The starting design was a 94-residue minibinder modelled against a GNAT family acetyltransferase from Priestia. It laid the face of its β-sheet across the target's helices, with loops reaching out at the edges.

Target sequence: MKIIKLTYLAKRDIKELLTESQEEGFFFFTKLVAEYKNRQNVFNKTGERLWGVYGEQNKLIGVAGLNQNSYSQYANAGRVRRFYVSAQFRIKGIGKRLLKAVIHYAENSYDSLVLYIDTDEAKLFYERNGFKRVYNQHKITHEYKLKNVH

Starting binder sequence: GKVNISIRYADSPETYKAIYDLDKKEIVSAAEGLEVKKEPAKNDGGQVFQLNLKGDKIILFVVDDGTVAAYLADADVKVFKDENGITHVDIEKL

Modelled complex:
């Protein structure tokens, strides 16, 4: 298993994840691909990054994105987006390792990470990994306070 | 406001059109042969449509702020806003 920065989305890498996620009724990976190909979000602003997880035979099995947060209540926050791990690999701790990579990178640029989730599975995952529920925040349900170096 | 969707095949003069109405949050017209399926509402408030044409599946995303993205395998997709403020999604299947 190998977690790396993605600077492009190779067609052969994304094909299986597109099919799998669409068959599960999830379109956020397709949306990531659409926005990336249209250059609407290529994760290239300061402090942004897109990660891929490669398993056996260099097969792409997961992704995670970090964007600058645009919602005004959180100064200097990064926004976790497009976090997806292939169903067959979800129980192997890959999601936790990927999230740790995002947190480690984000500490260089942000005071906190924020995200929006509305499923019990995602809620449990992020809360077990140190994210805390926040209330009365537009498009933000959870926050993780980062250890900044100043 | 509205989003004009245009689909064509590279070797054909035909253009298949659809119109998404931003206020109604619906596809309000679609060319013959272009089948429209609206997906159930999602948590981020955006809209997702599947547009089926000749066995090709186009996935259209419209976010609450009017941002539009589209995906079709093996296609060129261009998204732009014209001088009248109308958003265009031009798709060319290769």
């Amino acid at each position: 298993m190998k977690i790396i920065k993605l600077t492009y989305l190779a067609k052969r890498d994304i094909k299986e994840l597109l099919t799998e996620s669409q068959e599960e009724g999830f379109f956020f990976f397709t949306k990531l691909v659409a926005e990336y190909k249209n250059r609407q979000n290529v994760f290239n602003k300061t402090g942004e990054r897109l990660w891929g997880v490669y398993g056996e035979q260099n097969k792409l099995i997961g992704v995670a994105g970090l964007n600058q947060n645009s919602y005004s209540q959180y100064a200097n926050a990064g926004r976790v987006r497009r976090f997806y791990v292939s169903a067959q690999f979800r129980i192997k701790g890959i999601g936790k390792r990927l999230l740790k990579a995002v947190i480690h990178y984000a500490e260089n640029s942000y005071d906190s990470l924020v995200l929006y989730i509305d499923t019990d599975e995602a809620k449990l995952f992020y809360e077990r990994n140190g994210f805390k529920r926040v209330y009365n925040q537009h498009k933000i349900t959870h926050e993780y306070k980062l250890k900044n170096v100043h | 406001g509205k989003v004009n969707i245009s689909i064509r095949y590279a070797d054909s003069p035909e253009t298949y059109k659809a119109i998404y109405d931003l206020d109604k949050k619906e596809i309000v017209s679609a060319a013959e042969g272009l089948e429209v399926k609206k997906e159930p509402a999602k948590n981020d408030g955006g809209q997702v449509f599947q547009l089926n044409l000749k066995g090709d599946k186009i996935i259209l995303f419209v976010v609450d702020d009017g941002t539009v993205a589209a995906y079709l395998a093996d296609a060129d997709v261009k998204v732009f806003k014209d001088e009248n403020g109308i958003t265009h999604v031009d798709i060319e299947k290769l």

All structures and binding effects described here were computed, and none was measured in an experiment.

On the binder's sheet, V48, I59 and F61 gathered around target F27, while Y71 rested on target L18, T30 and V33. Polar contacts bordered this area, including a salt bridge from binder D74 to target K11 and a hydrogen bond from the backbone of binder V68 to target Q40. A binder loop carrying K42, N43 and D44 met the target's own loops. Each mutant was compared with the baseline, the best design up to that point.

The first substitution, F61Q, replaced a ring on binder strand 6 that lay against target F27, T30, K31 and A34. It lowered predicted affinity sharply. The mutant could not be placed reliably on the target, probably because a flexible, polar amide was a poor substitute for a broad hydrophobic surface.

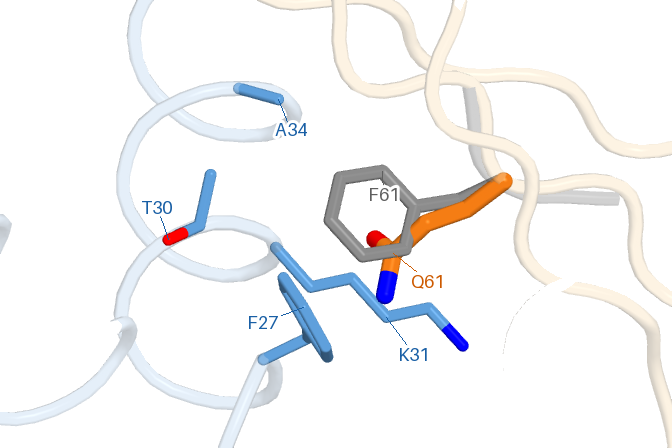
F61Q is overlaid on the earlier pose beside target F27, T30, K31 and A34, with the old side chain gray, the new one orange and target residues blue. The close-ups each come from a single predicted structure, whose polar contacts are dashed; the text follows the consensus of the predictions, so the two can differ.

F61W offered the same target residues a larger aromatic ring. In this mutant, modelled recognition of the target was far poorer, and no dependable binding arrangement emerged. Aromatic character alone was evidently not enough; the indole may have been too bulky for the space.

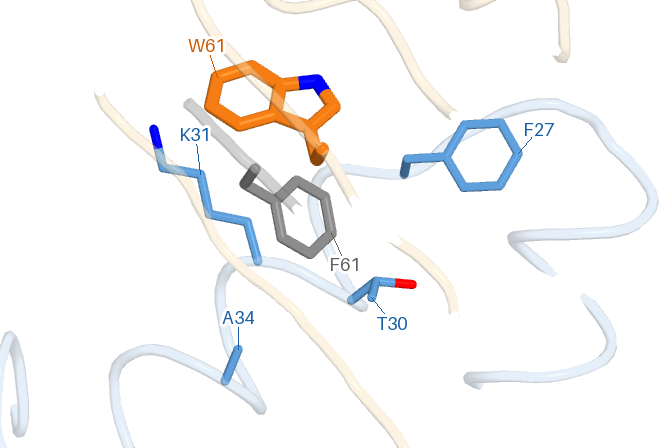
F61W is shown with target F27, T30, K31 and A34.

A70Q lengthened a side chain on binder strand 7 that had only grazed target A34 and N38. Predicted binding suffered greatly, and the binder's position became uncertain. A residue with little contact can still matter by being small, and alanine probably let the sheet approach the helix closely.

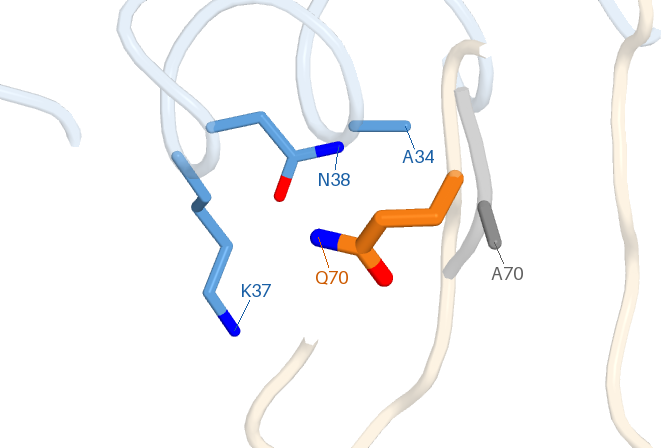
A70Q is overlaid on the earlier pose near target A34, K37 and N38.

V77I added one carbon on binder strand 8, where valine had brushed target N38. With this substitution the complex was expected to be less stable. Crowding was a possible cause, but there was no trustworthy structure to explain the loss.

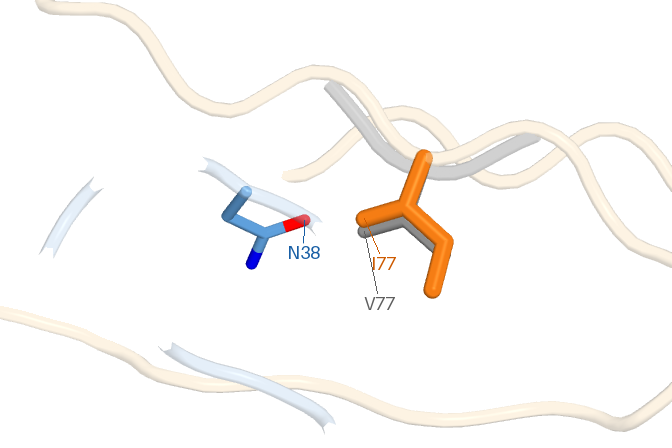
V77I is overlaid on the earlier pose next to target N38.

E39Y exchanged a binder loop glutamate, which leaned on target F27, for an aromatic residue. It yielded a binder predicted to grip about as firmly as the baseline, and it was not kept. Tyrosine also lay against target F27, while binder N43 lost its contact with target Y116. The negative charge at position 39 seemed dispensable.

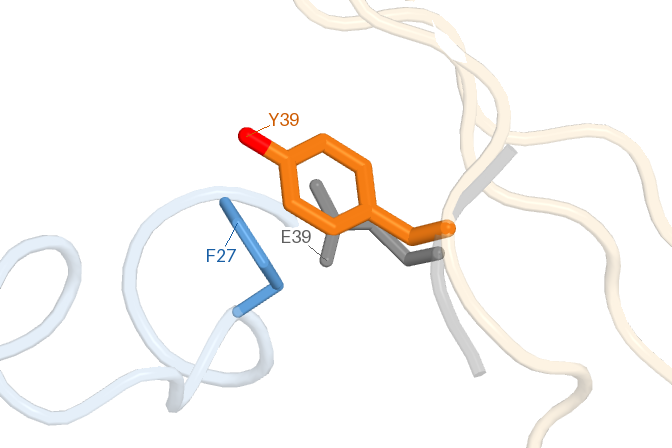
E39Y is shown with target F27.

F61S put a small hydroxyl-bearing side chain in place of the ring that covered target F27, T30, K31 and A34. The computed effect on binding was severely detrimental, leaving no well-defined complex. Serine presumably left empty much of the space that phenylalanine had filled.

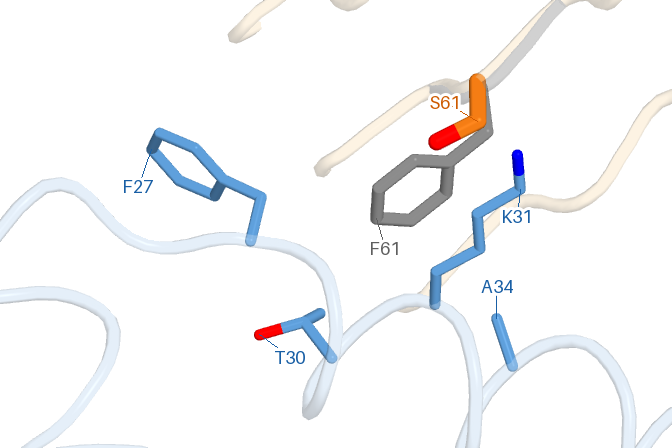
F61S is overlaid on the earlier pose with target F27, T30, K31 and A34.

E39D kept the charge beside target F27 but shortened the side chain by one methylene group. This lowered predicted affinity, and the binder's placement was unresolved. Glutamate may have met the ring through its nonpolar stem, a surface that tyrosine could also supply but aspartate largely lacked.

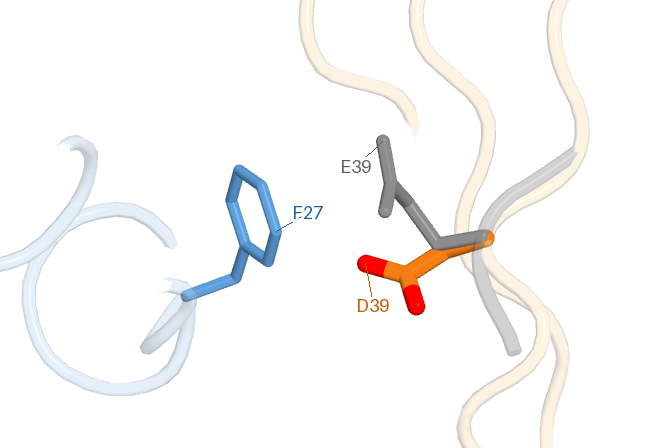
E39D is overlaid on the earlier pose beside target F27.

V63D introduced a carboxylate on binder strand 6, where valine had made only glancing contact with target K31. Predicted recognition of the target was far better, and this mutant became the baseline. D63 formed a salt bridge with target K31. It also lay near the negatively charged target E35, but attraction to the lysine apparently outweighed that repulsion.

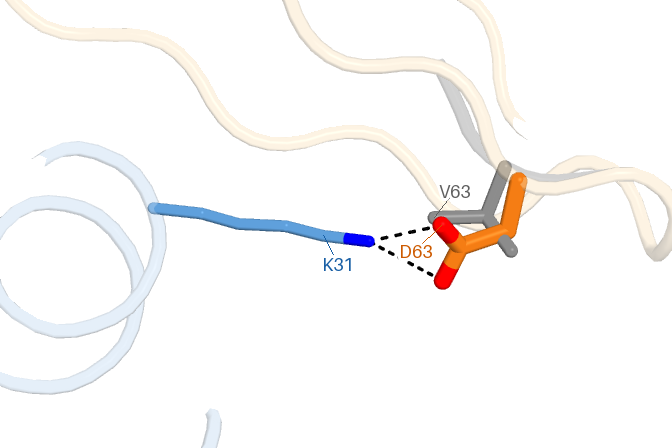
V63D is shown with target K31.

With D63 in place, T67H altered a residue on binder strand 7 that just reached target Q40. Modelled binding was essentially unaffected, so threonine stayed. Histidine found no lasting partner. Elsewhere, the backbone of binder D44 gained a hydrogen bond to target Y116, binder D63 no longer sat close to target E35, and binder V79 lost its packing and backbone hydrogen bond with target N38. These shifts may have been minor or may have cancelled.

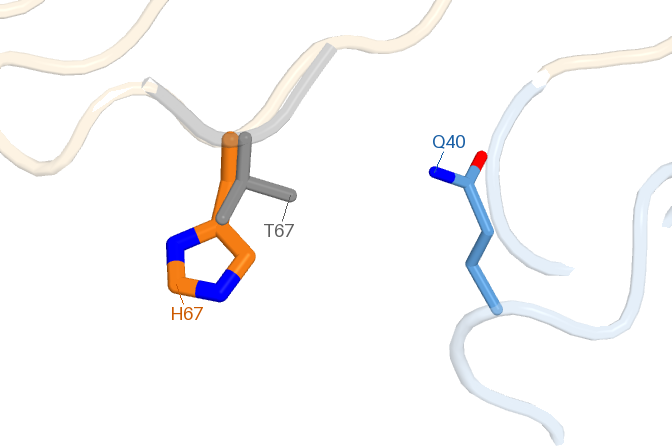
T67H is shown with target Q40.

T15K placed a positive charge at a binder loop position that had no persistent contact with the target. The complex was expected to be about as stable as before, and the substitution was set aside. Lysine made no regular contact either, as suited a position away from the interface.

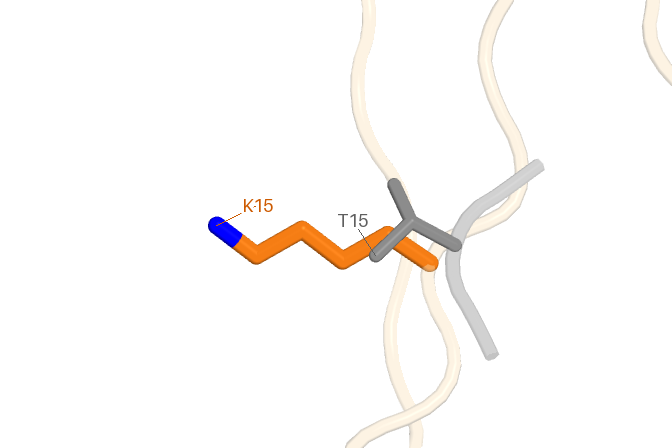
T15K is shown with no target residue near enough to draw.

N43R put a long, basic side chain where the binder's asparagine had rested on target Y116 and D118. The resulting binder held the target about as firmly in the prediction, leaving the baseline unchanged. Arginine lay against target D118 and hydrogen-bonded to its backbone, perhaps making up for the lost packing on target Y116.

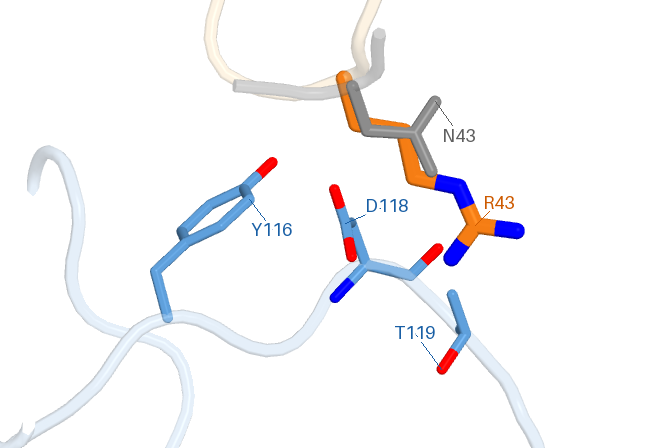
N43R is shown with target Y116, D118 and T119.

N43D brought the opposite charge to the same position beside target Y116 and D118. Its predicted effect was neutral, and asparagine was retained. Aspartate only skimmed target Y116. Since neither charge mattered much near the acidic target D118, this side chain probably contributed little in that arrangement of the loop.

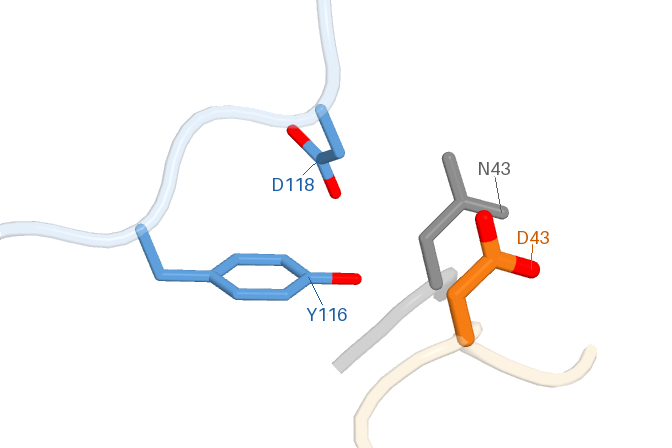
N43D is shown with target Y116 and D118.

F61K substituted lysine for the ring that, in this baseline, contacted target F27, T30 and K31. It cut predicted affinity steeply and gave no credible docked structure. Lysine would have removed flat packing surface and set a positive charge near target K31. Together with glutamine, tryptophan and serine, it suggested that the site needed both the shape and the hydrophobicity of phenylalanine.

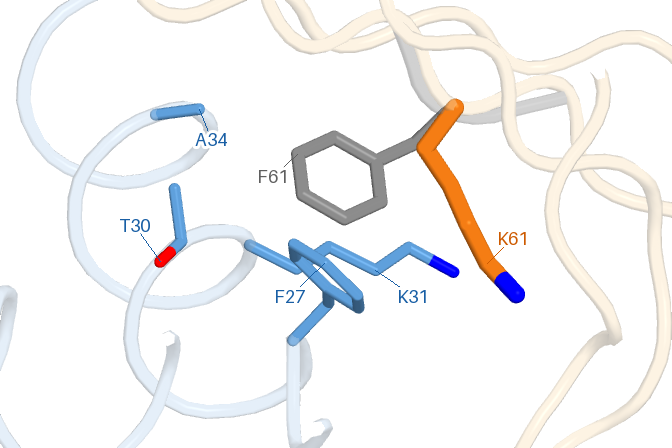
F61K is overlaid on the earlier pose among target F27, T30, K31 and A34.

Y71L replaced the ring on binder strand 7 that rested on target L18, T30 and V33 with a branched aliphatic group. Modelled recognition was poorer. Yet leucine kept those partners and added target A34 and K37, while contact with target N38 passed from binder V79 to V77. The contacts alone did not explain the loss; the broad tyrosine ring may simply have fitted more snugly.

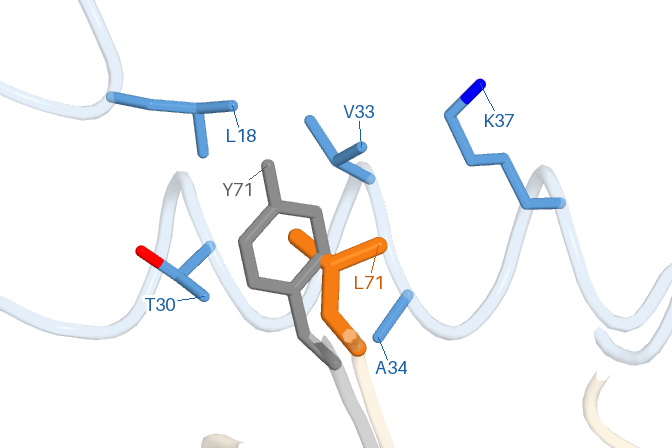
Y71L is shown with target L18, T30, V33, A34 and K37.

D44Q lengthened and neutralized a binder loop residue that lay on target Y116 and hydrogen-bonded through its backbone to target K139. Predicted binding improved, and the substitution joined V63D in the baseline. Q44 changed partners, packing against target F28 and hydrogen-bonding to its backbone. Binder K42 now rested on target F26, and binder N43 gained contact with target I117 and a hydrogen bond to the backbone of target D118. The benefit probably came from this resettling of the loop as well as from the new amide itself.

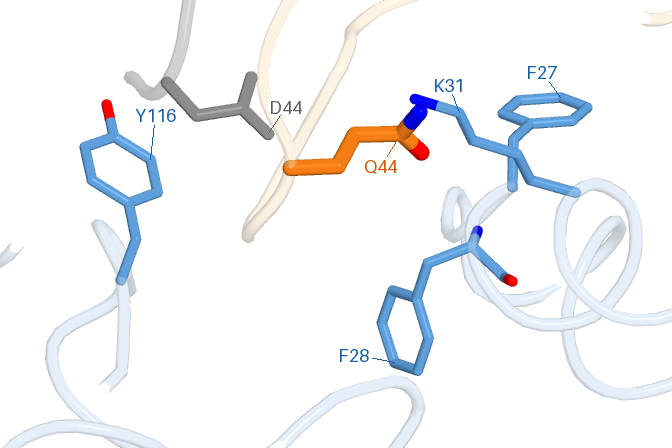
D44Q is shown with target F27, F28, K31 and Y116, the old binder overlaid on the new pose.

E39I set a branched hydrocarbon where glutamate touched target F27. The computed complex was about as stable as the baseline, so the substitution was not carried forward. Isoleucine preserved the contact, binder A41 joined it on target F27, and binder K42 gained hydrogen bonds to the backbone of target E24 and G25. The added contacts brought no clear advantage, although isoleucine seemed to offer adequate nonpolar surface.

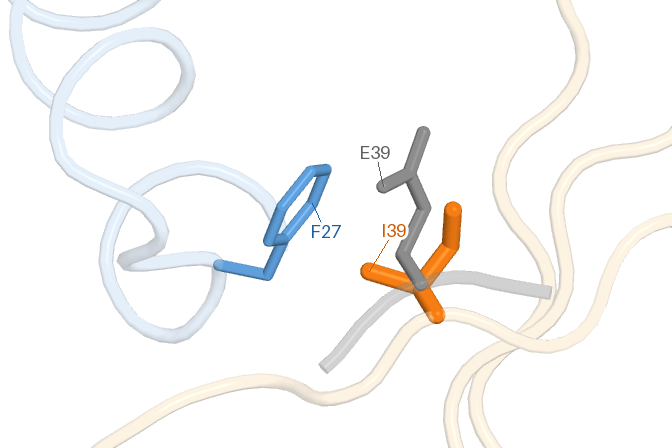
E39I is shown with target F27.

K42R kept the positive charge of the binder residue lying on target F26 but gave it a broader tip. The mutant was predicted to grip the target less firmly. Arginine formed a salt bridge with target D118 in place of the F26 contact. Binder N43 lost its packing on target F28 and I117 and its backbone hydrogen bond to target D118, while it and Q44 gained contacts with target Y116. The salt bridge seemed to have come at the cost of a better loop arrangement.

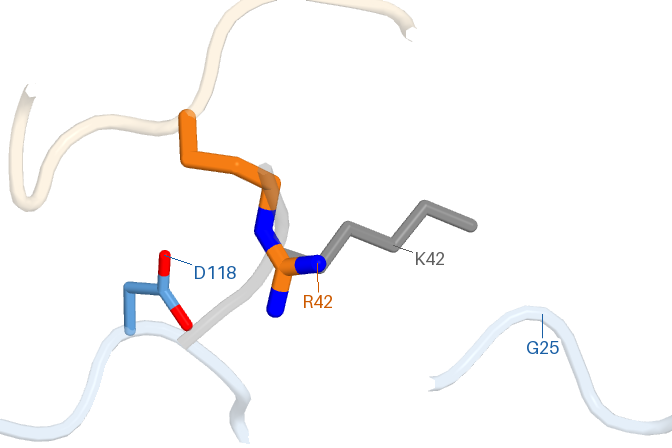
K42R is shown with target G25 and D118, the old binder overlaid on the new pose.

E39F replaced the glutamate beside target F27 with a nonpolar ring. The effect on predicted binding was neutral, and the baseline stood. Phenylalanine lay against target F27 as tyrosine and isoleucine had, suggesting that extra hydrophobic surface earned little once that contact was made.

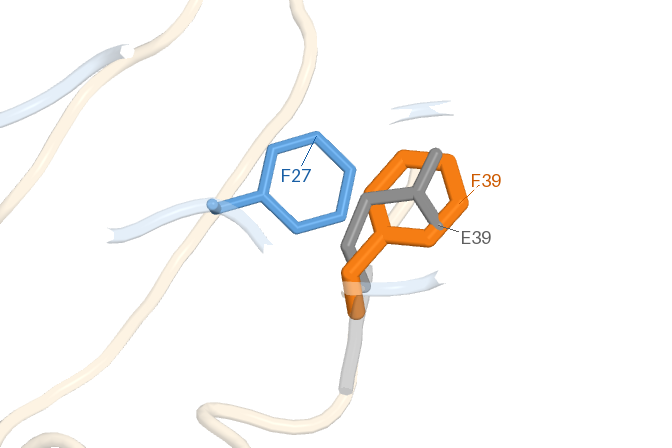
E39F is shown with target F27.

The best design in the series carried V63D and D44Q. It was predicted to bind far better than the starting design, and its interface was modelled with confidence.

Final binder sequence: GKVNISIRYADSPETYKAIYDLDKKEIVSAAEGLEVKKEPAKNQGGQVFQLNLKGDKIILFVDDDGTVAAYLADADVKVFKDENGITHVDIEKL

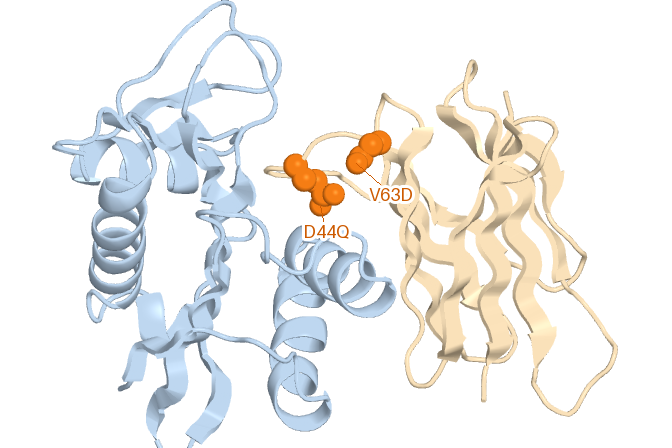
The whole final complex is shown with the target pale blue, the binder pale orange and the side chains that differ from the start as orange spheres.

Against this target, the predictions favored a closely fitted hydrophobic center. Binder F61 lay on target F27, T30 and K31, supported by V48 and I59, which were not varied, and tyrosine was preferred to leucine at binder position 71, over target L18, T30 and V33. Beside that center, an aspartate at position 63 paired with target K31 and gave the largest gain. In the binder loop, the favored residues were a glutamine at 44 against target F28 and a lysine at 42 against target F26, with N43 reaching target I117, D118 and T119. Position 39 accepted glutamate, isoleucine or an aromatic ring against target F27. Salt bridges from binder D64 to target K139 and binder D74 to target K11, and the backbone hydrogen bond from binder V68 to target Q40, completed the interface, though their contributions were not tested.

The predictions argued against every tested replacement of binder F61, against the larger side chains tried at positions 70 and 77, and against aspartate at 39 or arginine at 42. They favored keeping the fit of the sheet and loop over merely adding contacts, since even conservative substitutions could weaken modelled binding.